# Covering a helical surface on the exodeoxyribonuclease 7 small subunit

A helical surface poses an awkward chemical problem: its nonpolar side chains lie among charged ones, so a binder must exclude water from the former while leaving the latter solvated or paired. Here that surface belonged to the small subunit of exodeoxyribonuclease 7 from Planctomycetia, and the binder was a 93-residue miniprotein.

Target sequence: MSGKADHTFVDPGMSFEEARAEMARIIESIESGRAGLEESVALSERGAALYRHCRAILDRAEQRFTDLTGQMQAGEPDRRG

Starting binder: NKILSKKELKKAIKKLRKLIKKHPGSFAAKMIKEAADALSKAVEKLDDDDLDEETKKKKKKLITELLELGERLFRAIVSNEKKKKELKKLKNQ

Predicted starting complex, target first:
Amino acid sequence: MSGKADHTFVDPGMSFEEARAEMARIIESIESGRAGLEESVALSERGAALYRHCRAILDRAEQRFTDLTGQMQAGEPDRRG
Amino acid sequence: NKILSKKELKKAIKKLRKLIKKHPGSFAAKMIKEAADALSKAVEKLDDDDLDEETKKKKKKLITELLELGERLFRAIVSNEKKKKELKKLKNQ
């Protein structure tokens, strides 16, 4: 609890959909002007952390695509099956 | 939500890069630039990988969503940073 008071901490298991939804709420809160300046700064920092999380999800998906292609290349013509 | 074509994705990345260049002092500029670079590489690989059409479509969807979120987030952050600078300017008069 005390070691996790960072508003930029993102659960590594958070799904893309969950992160996208929270990011959308953050963007709307900042755009509306309802958040005070201090809160808006914290929301901006959290939004950036969530965006990095979503990008990491894409990077892992890209690596998985590359690994599948690499398996096909590693098996070259004799892996027909 | 619409899934952008490869051509449309390239255009969106170009637009995002122009937006970032307008605000080099934003704390988010480096992060979004790195995202634009990574997404550009992913877009270039859409036809070079031996991906089936369904996987290619899923990849395009992810890239599309990240580009749209990145632009909206960056614009929101920049807007907030401008408000913060204006408040500090008024207090320092």
């Amino acid at each position: 609890m005390s070691g996790k008071a960072d508003h930029t901490f993102v659960d590594p298991g958070m799904s893309f959909e969950e992160a996208r939804a929270e990011m959308a709420r953050i963007i709307e809160s900042i755009e509306s002007g309802r958040a005070g300046l201090e809160e808006s700064v914290a929301l901006s920092e959290r939004g950036a952390a969530l965006y990095r999380h979503c990008r990491a999800i894409l990077d892992r998906a890209e690596q998985r695509f590359t690994d599948l292609t690499g398996q096909m290349q590693a098996g070259e013509p004799d892996r027909r099956g | 939500n619409k899934i952008l074509s490869k051509k449309e994705l390239k255009k969106a990345i170009k637009k995002l890069r122009k937006l970032i260049k307008k605000h080099p002092g934003s704390f988010a500029a480096k992060m979004i630039k790195e995202a634009a670079d990574a997404l550009s590489k992913a877009v270039e690989k859409l036809d070079d990988d031996d991906l089936d059409e369904e996987t290619k479509k899923k990849k395009k969807k992810l890239i599309t969503e990240l580009l749209e979120l990145g632009e909206r987030l960056f614009r929101a952050i920049v807007s907030n940073e401008k408000k913060k600078k204006e408040l500090k300017k008024l207090k320092n008069q």

Nothing was measured in a laboratory; every structure and every outcome came from computation. In each round, a script edited the binder's parent sequence, meaning the best design up to that point, and the variant was compared with that parent.

## Contacts along the length of the site

Round 1 made the edits Phe27→Tyr + Ala35→Gln + Thr55→Ser + Arg72→Phe. Phe27, in a binder loop, had rested on the target's Ser44 and Glu45, Ala35 on its Tyr51, and Thr55 on its Phe65; Arg72 had touched its Ile27 and formed a salt bridge with its Glu31. With these edits, predicted binding got far worse. Gln35 gained a hydrogen bond to the target's Arg55, but Tyr27 had no lasting contact, Ser55 only grazed its partner, and Phe72 could not form the salt bridge. These losses probably outweighed the gain, though no single edit could be blamed.

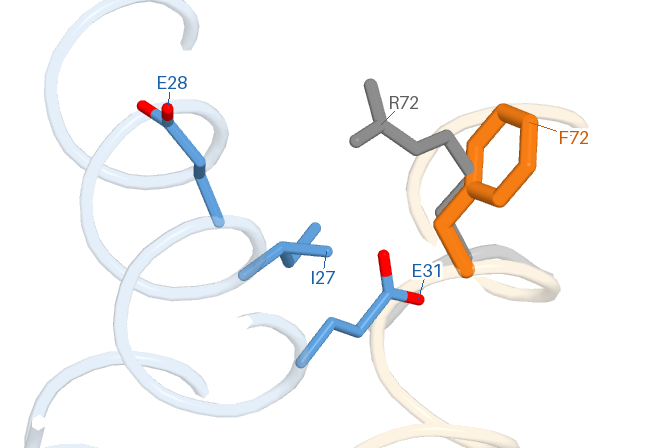
Arg72→Phe near the target's Ile27, Glu28 and Glu31, with the old side chain gray, the new one orange and target residues blue. The close-ups each come from a single predicted structure, whose polar contacts are dashed; only those that persist from model to model count as bonds in the text.

Round 2 tried Met31→Phe + Ala42→Lys + Leu73→Thr + Ala76→Phe. Met31 had lain against the target's Ala48, Tyr51 and Arg52, and Leu73 against its Ile27, Gly47 and Tyr51. Ala42 had brushed its Glu62, and Ala76 had touched its Ile30. Versus the parent, this variant was predicted to be a much weaker binder. The complex could not be modelled reliably, so crowding by two new rings and lost nonpolar surface at position 73 remained conjectures.

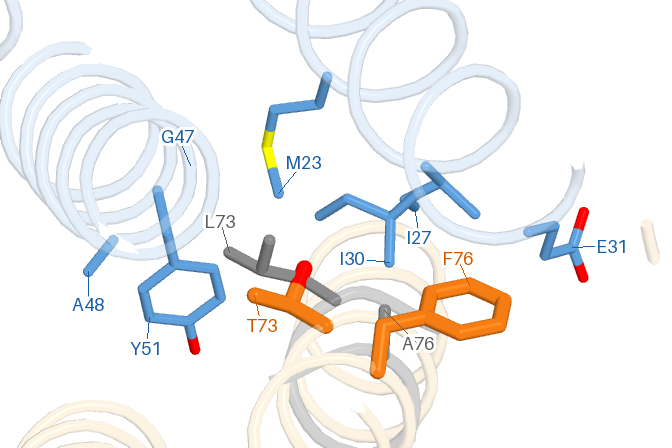
Leu73→Thr + Ala76→Phe near the target's Ile27, Ile30, Gly47 and Tyr51.

Round 3 combined Ala38→Arg + Glu65→Lys + Arg72→Gly + Ile77→Leu, at positions that had touched the target's Arg55, Phe16, Ile27 and Glu31, and Ser44, respectively. Modelled binding worsened sharply, and no dependable arrangement emerged. The new positive charges may have been repelled by the target's Arg55 and Arg20, and glycine may have loosened helix 3.

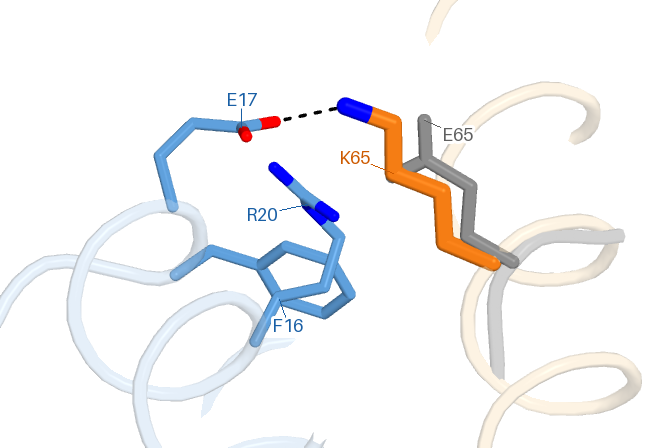
Glu65→Lys beside the target's Phe16, Glu17 and Arg20.

## The nonpolar strip around the target's Tyr51

Round 4 made Lys58→Glu + Leu66→Met in helix 3. Lys58 had lacked a stable partner, while Leu66 had sat among the target's Phe16, Tyr51, Cys54, Arg55 and Leu58. Introduced together, the edits improved predicted binding. Met66 kept all those neighbours except Leu58, along with a backbone hydrogen bond to the target's Tyr51; Glu58 made no steady contact. Flexible methionine may have fitted better, or the charge reversal may have helped, but the contacts did not distinguish the two. Both edits were carried forward.

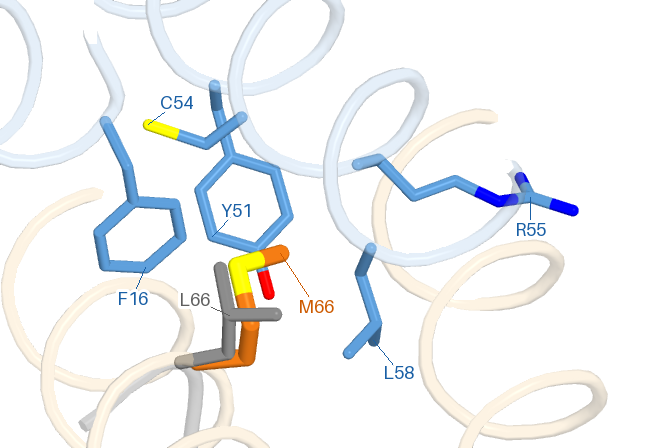
Leu66→Met among the target's Phe16, Tyr51, Cys54, Arg55 and Leu58.

Round 5 tested Leu69→Ile, where the leucine had touched the target's Arg20, Met23 and Tyr51. This edit favored binding in the prediction. Isoleucine kept those contacts and added the target's Ile27, although the binder's Glu65 lost a salt bridge to the target's Arg20. Branching closer to the backbone probably suited the shape of this nonpolar patch. Ile69 joined the parent sequence.

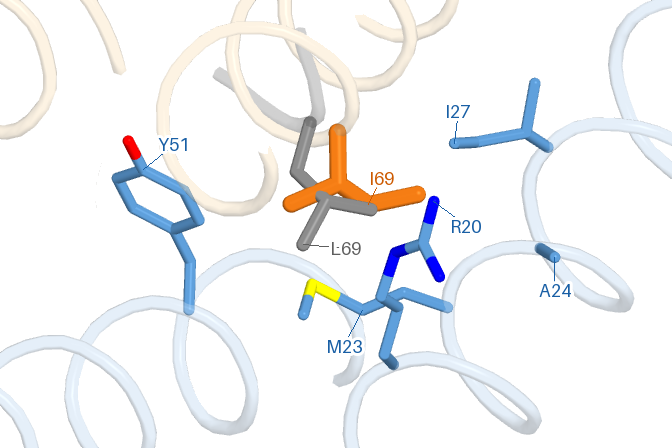
Leu69→Ile with the target's Arg20, Met23, Ala24, Ile27 and Tyr51.

Round 6 made Ile32→Met in helix 2, at a residue resting on the target's Tyr51. Computed binding stayed about where it was. Methionine met the same ring, suggesting that either nonpolar chain could cover it. The parent was unchanged.

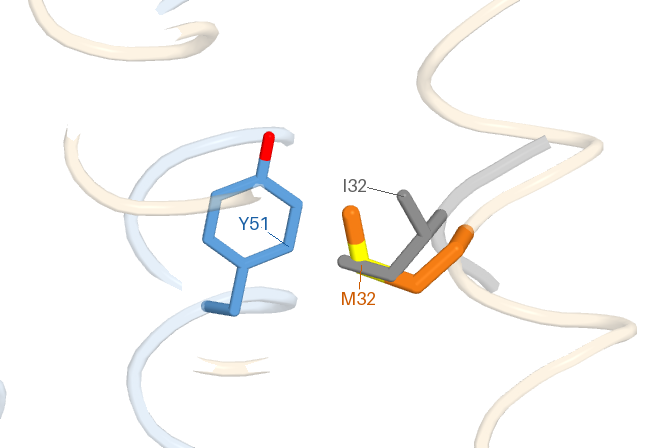
Ile32→Met beside the target's Tyr51.

Round 7 tried Leu73→Phe, replacing the leucine that lay on the target's Ile27, Gly47 and Tyr51. The variant was predicted to bind about as well as the parent and was not kept. The ring gained the target's Met23, Ser44 and Ala48 but left its Tyr51, while the binder's Ile77 came off the target's Ser44. Glycine's lack of a side chain probably left room for the ring, with gains and losses cancelling.

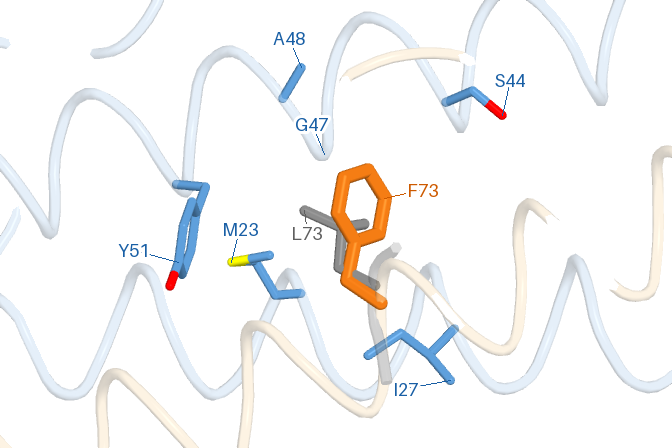
Leu73→Phe near the target's Met23, Ile27, Ser44, Gly47, Ala48 and Tyr51.

Round 8 made Ile77→Val, shortening a side chain that had touched the target's Ser44. Predicted binding worsened greatly, and the edit was dropped. Valine only skimmed the target's Ile30 and Ser44. Removing one carbon may have left a gap, although so small a change in contacts hardly explained so large an effect.

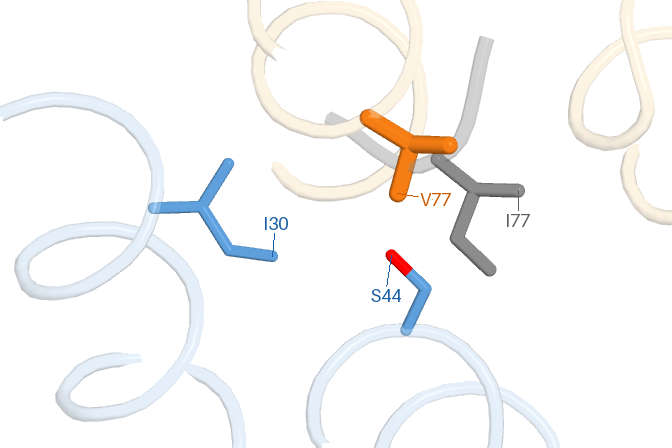
Ile77→Val near the target's Ile30 and Ser44.

## The ends of the site and its charged rim

Round 9 combined Ile32→Met + Asp49→Gln + Glu65→Asp + Asn80→Leu. The old residues had touched the target's Tyr51, Thr69, Phe16 and Arg20, and Ser40, respectively. When introduced into the parent, these edits improved modelled binding, and all four were carried forward. Gln49 hydrogen-bonded to the target's Glu62, Asp65 formed a salt bridge with its Arg20 despite lying near its Glu17, and Leu80 covered its Ser40 and Val41. The binder's Ala76 and Ile77 lost their contacts with the target's Ile30 and Ser44. Since Met32 alone had been neutral, the gain probably involved the new polar pairs or the added nonpolar cover.

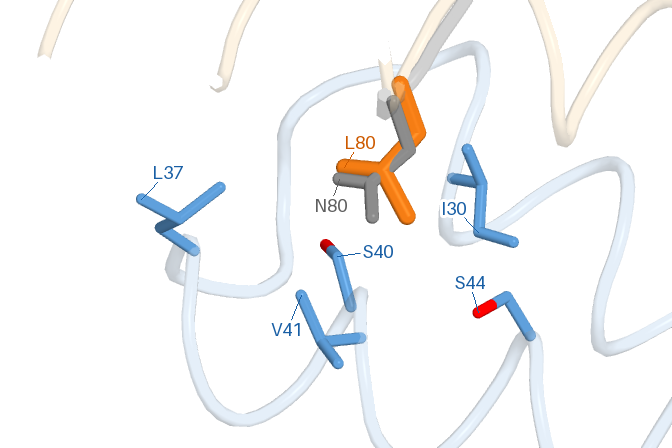
Asn80→Leu near the target's Ile30, Leu37, Ser40, Val41 and Ser44.

Round 10 made Gln49→Ser + Gly70→His. Gln49 had supplied the hydrogen bond to the target's Glu62, and Gly70 had only just reached its Tyr51. The pair strongly disfavored predicted binding, leaving no trustworthy model of the complex. Serine may have been too short for that bond, or histidine too bulky for the space left by glycine.

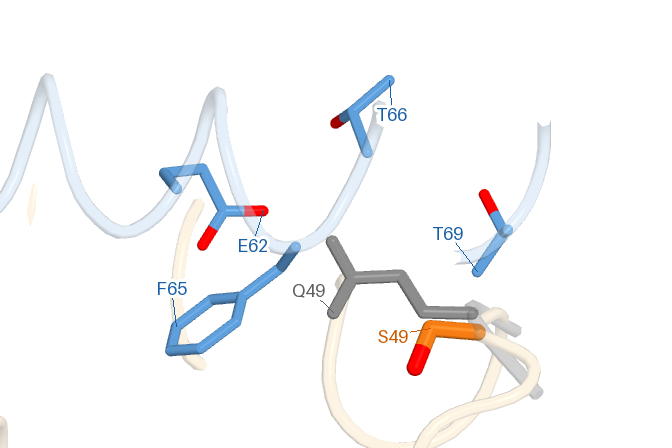
Gln49→Ser laid onto the earlier design's pose, near the target's Glu62, Phe65, Thr66 and Thr69.

Round 11 tested Glu58→Met, where the glutamate by then formed a salt bridge with the target's Arg64. Here predicted binding stayed much the same. Methionine found no regular partner, so the bridge was probably worth little, as is common for ion pairs exposed to water. The parent kept Glu58.

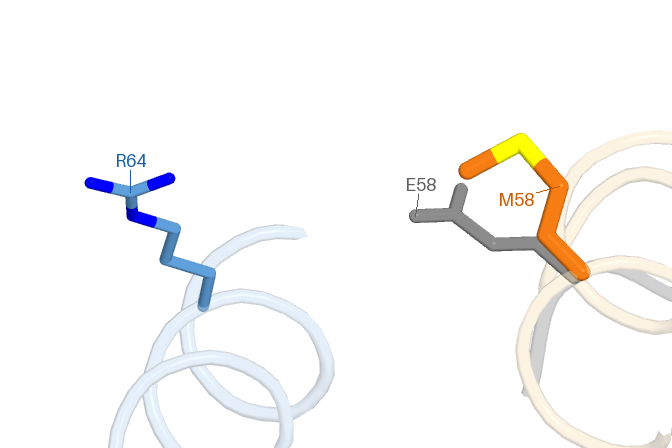
Glu58→Met near the target's Arg64.

Round 12 tried Lys61→Asn, at a lysine lying close to the like charge of the target's Arg20. Versus the parent, the variant was expected to be an equally good binder, and it was set aside. Asn61 made no lasting contact, and the binder's Asp65 lost its bridge to the target's Arg20. Relieved repulsion and lost attraction may have balanced, or both may have been minor.

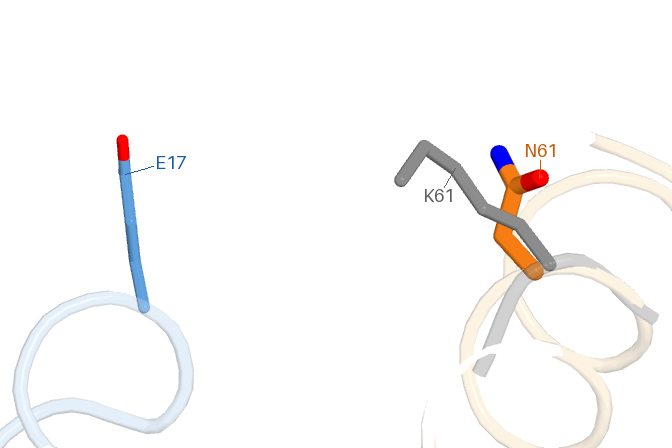
Lys61→Asn near the target's Glu17.

Round 13 made Ala42→Arg, where alanine had brushed the target's Glu62. Computed binding held, and the parent kept alanine. Arginine lay along the target's Leu58 and Glu62 and paired with its Asp59, while the binder's Ala38 left the target's Arg55. The cost of ordering a long, hydrated side chain may have offset the new contacts.

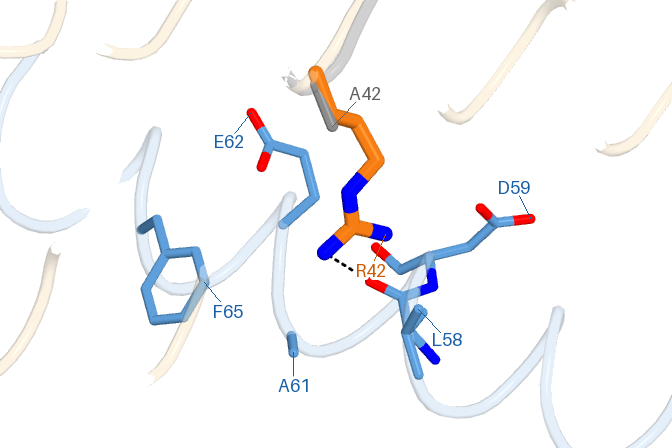
Ala42→Arg near the target's Leu58, Asp59 and Glu62.

Round 14 tested Lys83→Glu, at a helix 3 position with no persistent target contact. The edit had essentially no effect on predicted binding and was not retained. Glutamate also found no partner, so either charge probably remained in water.

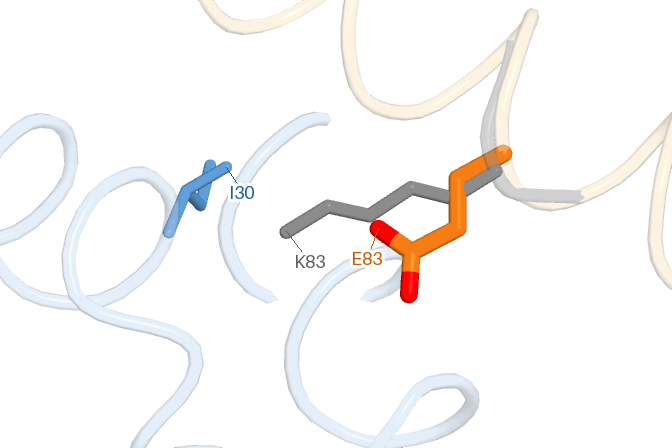
Lys83→Glu with the target's Ile30.

## Positions in and beside the central strip

Round 15 made Ala38→Asn + Leu39→Ala, at helix 2 residues that had rested on the target's Arg55 and Leu58, respectively. The pair disfavored modelled binding and was discarded. Asn38 only grazed the target's Arg55 and Asp59, and Ala39 no longer reached its Leu58. A new salt bridge from the binder's Glu34 to the target's Arg55 apparently did not repay the lost packing.

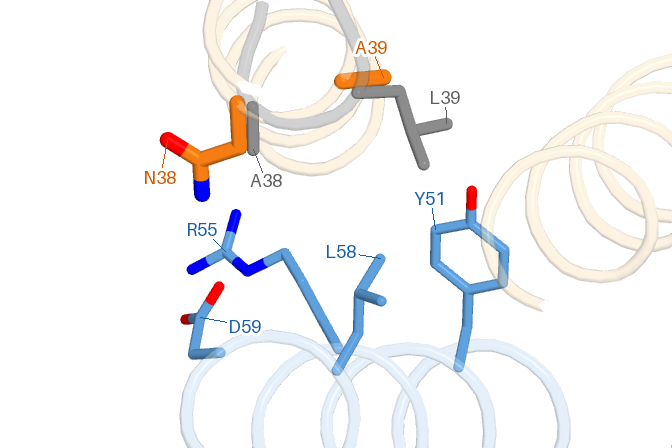
Ala38→Asn + Leu39→Ala near the target's Tyr51, Arg55, Leu58 and Asp59.

Round 16 tried Leu67→Ala, where leucine had made only marginal contact with the target's Tyr51. Predicted binding stayed near its former level, and the parent stood. Alanine kept that faint contact, suggesting that the rest of the leucine contributed little to the interface.

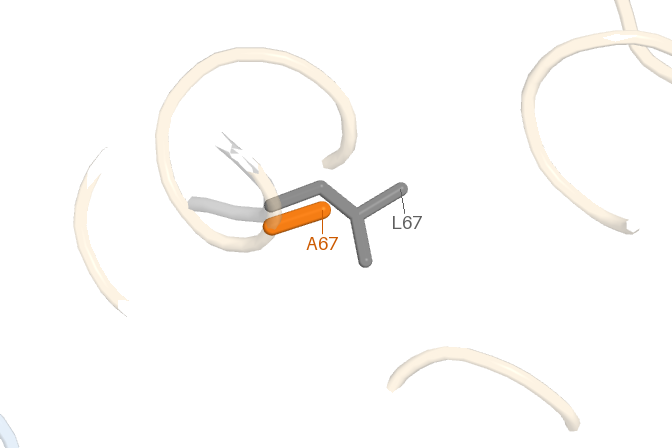
Leu67→Ala, with no target residue close enough to be drawn.

Round 17 combined Lys45→Leu + Leu73→Ala. Lys45 had formed a salt bridge with the target's Glu62, and Leu73 had covered its Ile27, Gly47 and Tyr51. Against the parent, this variant was predicted to bind far more weakly. Leu45 touched the glutamate without pairing its charge, and Ala73 kept only the target's Ile27, which the binder's Ala76 no longer reached. A central cavity was a plausible cause, but the lost bridge could also have mattered.

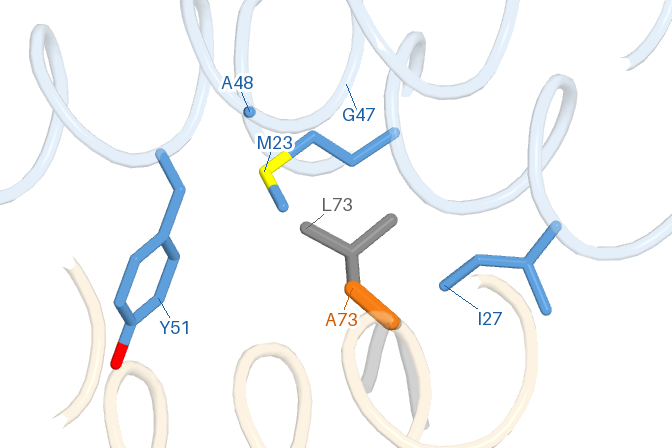
Leu73→Ala near the target's Met23, Ile27, Gly47, Ala48 and Tyr51.

Round 18 made Ala35→Val + Gln49→Asn + Arg72→Met + Leu73→Ser. Ala35 had touched the target's Tyr51, Gln49 its Glu62, Arg72 its Ile27, and Leu73 its Ile27, Gly47 and Tyr51. Computed binding worsened severely, and the binder could not be placed with confidence. A small polar serine probably suited the nonpolar centre poorly, though the other edits clouded that inference.

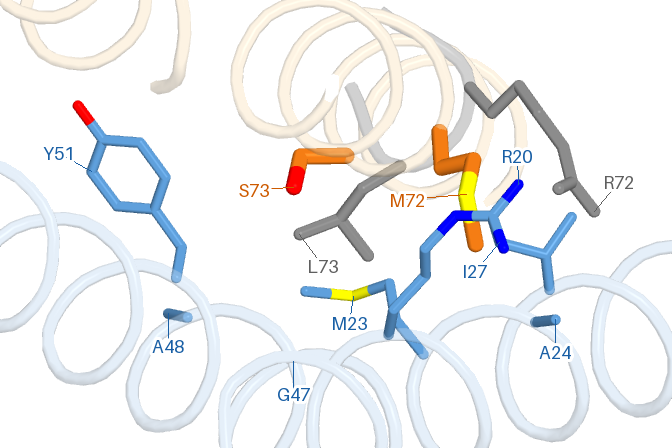
Leu73→Ser + Arg72→Met near the target's Met23, Ile27, Gly47 and Tyr51.

Round 19 tried Gln49→Pro + Leu73→Pro + Leu80→Asn + Leu87→Ile. Gln49 and Leu73 had held the same contacts as before, Leu80 had covered the target's Ser40 and Val41, and Leu87 had grazed its Leu37. These edits greatly impaired predicted binding, again without a credible bound structure. Proline lacks a backbone amide hydrogen and may have disrupted the helices, while Asn80 would have given up nonpolar cover.

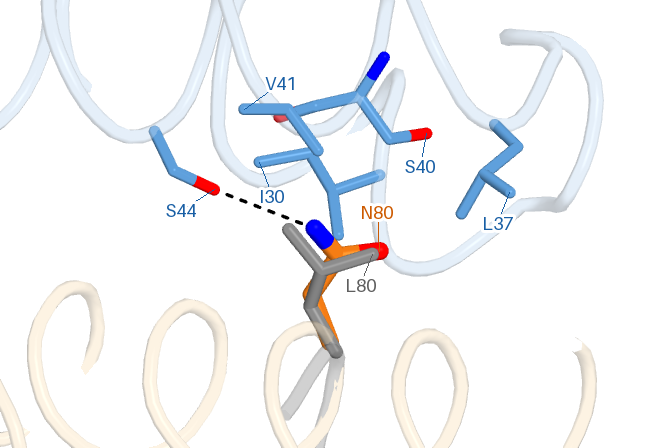
Leu80→Asn near the target's Leu37, Ser40, Val41 and Ser44.

## What the target asked of a binder

The best design was the parent established in round 9, carrying Ile32→Met + Asp49→Gln + Lys58→Glu + Glu65→Asp + Leu66→Met + Leu69→Ile + Asn80→Leu. It was predicted to bind far better than the start, with a confidently modelled interface.

Final binder: NKILSKKELKKAIKKLRKLIKKHPGSFAAKMMKEAADALSKAVEKLDDQDLDEETKKEKKKLITDMLEIGERLFRAIVSLEKKKKELKKLKNQ

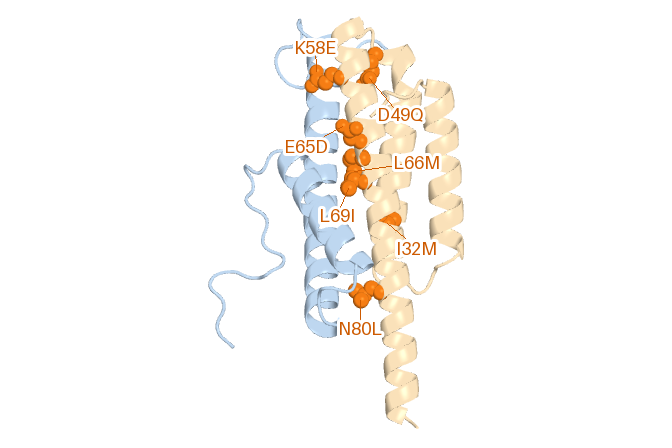
The whole final complex, with the target pale blue, the binder pale orange and side chains that differ from the start as orange spheres.

The predictions favored continuous nonpolar cover around the target's Tyr51, supplied by the binder's Met31, Met32, Ala35, Met66, Ile69 and Leu73. Isoleucine at 69 was the one gain traced to a single edit. Position 32 accepted isoleucine or methionine, and position 73 leucine or phenylalanine. Farther out, the favored design placed Phe27 against the target's Ser44, Leu39 and Leu62 against its Leu58, and Leu80 against its Val41, and it retained Ile77.

At the rim, the best model paired the binder's Lys45, Gln49 and Lys59 with the target's Glu62, and the binder's Asp65 and Glu68 with the target's Arg20, though none of these residues was tested alone. Single changes of charge at binder positions 42, 58, 61 and 83 made little predicted difference.

The predictions argued against shortening Ile77 to valine. With less certainty, because the edits came in groups, they also argued against small or polar residues at 73, trimming Leu39, bulk at Gly70 and proline within the helices.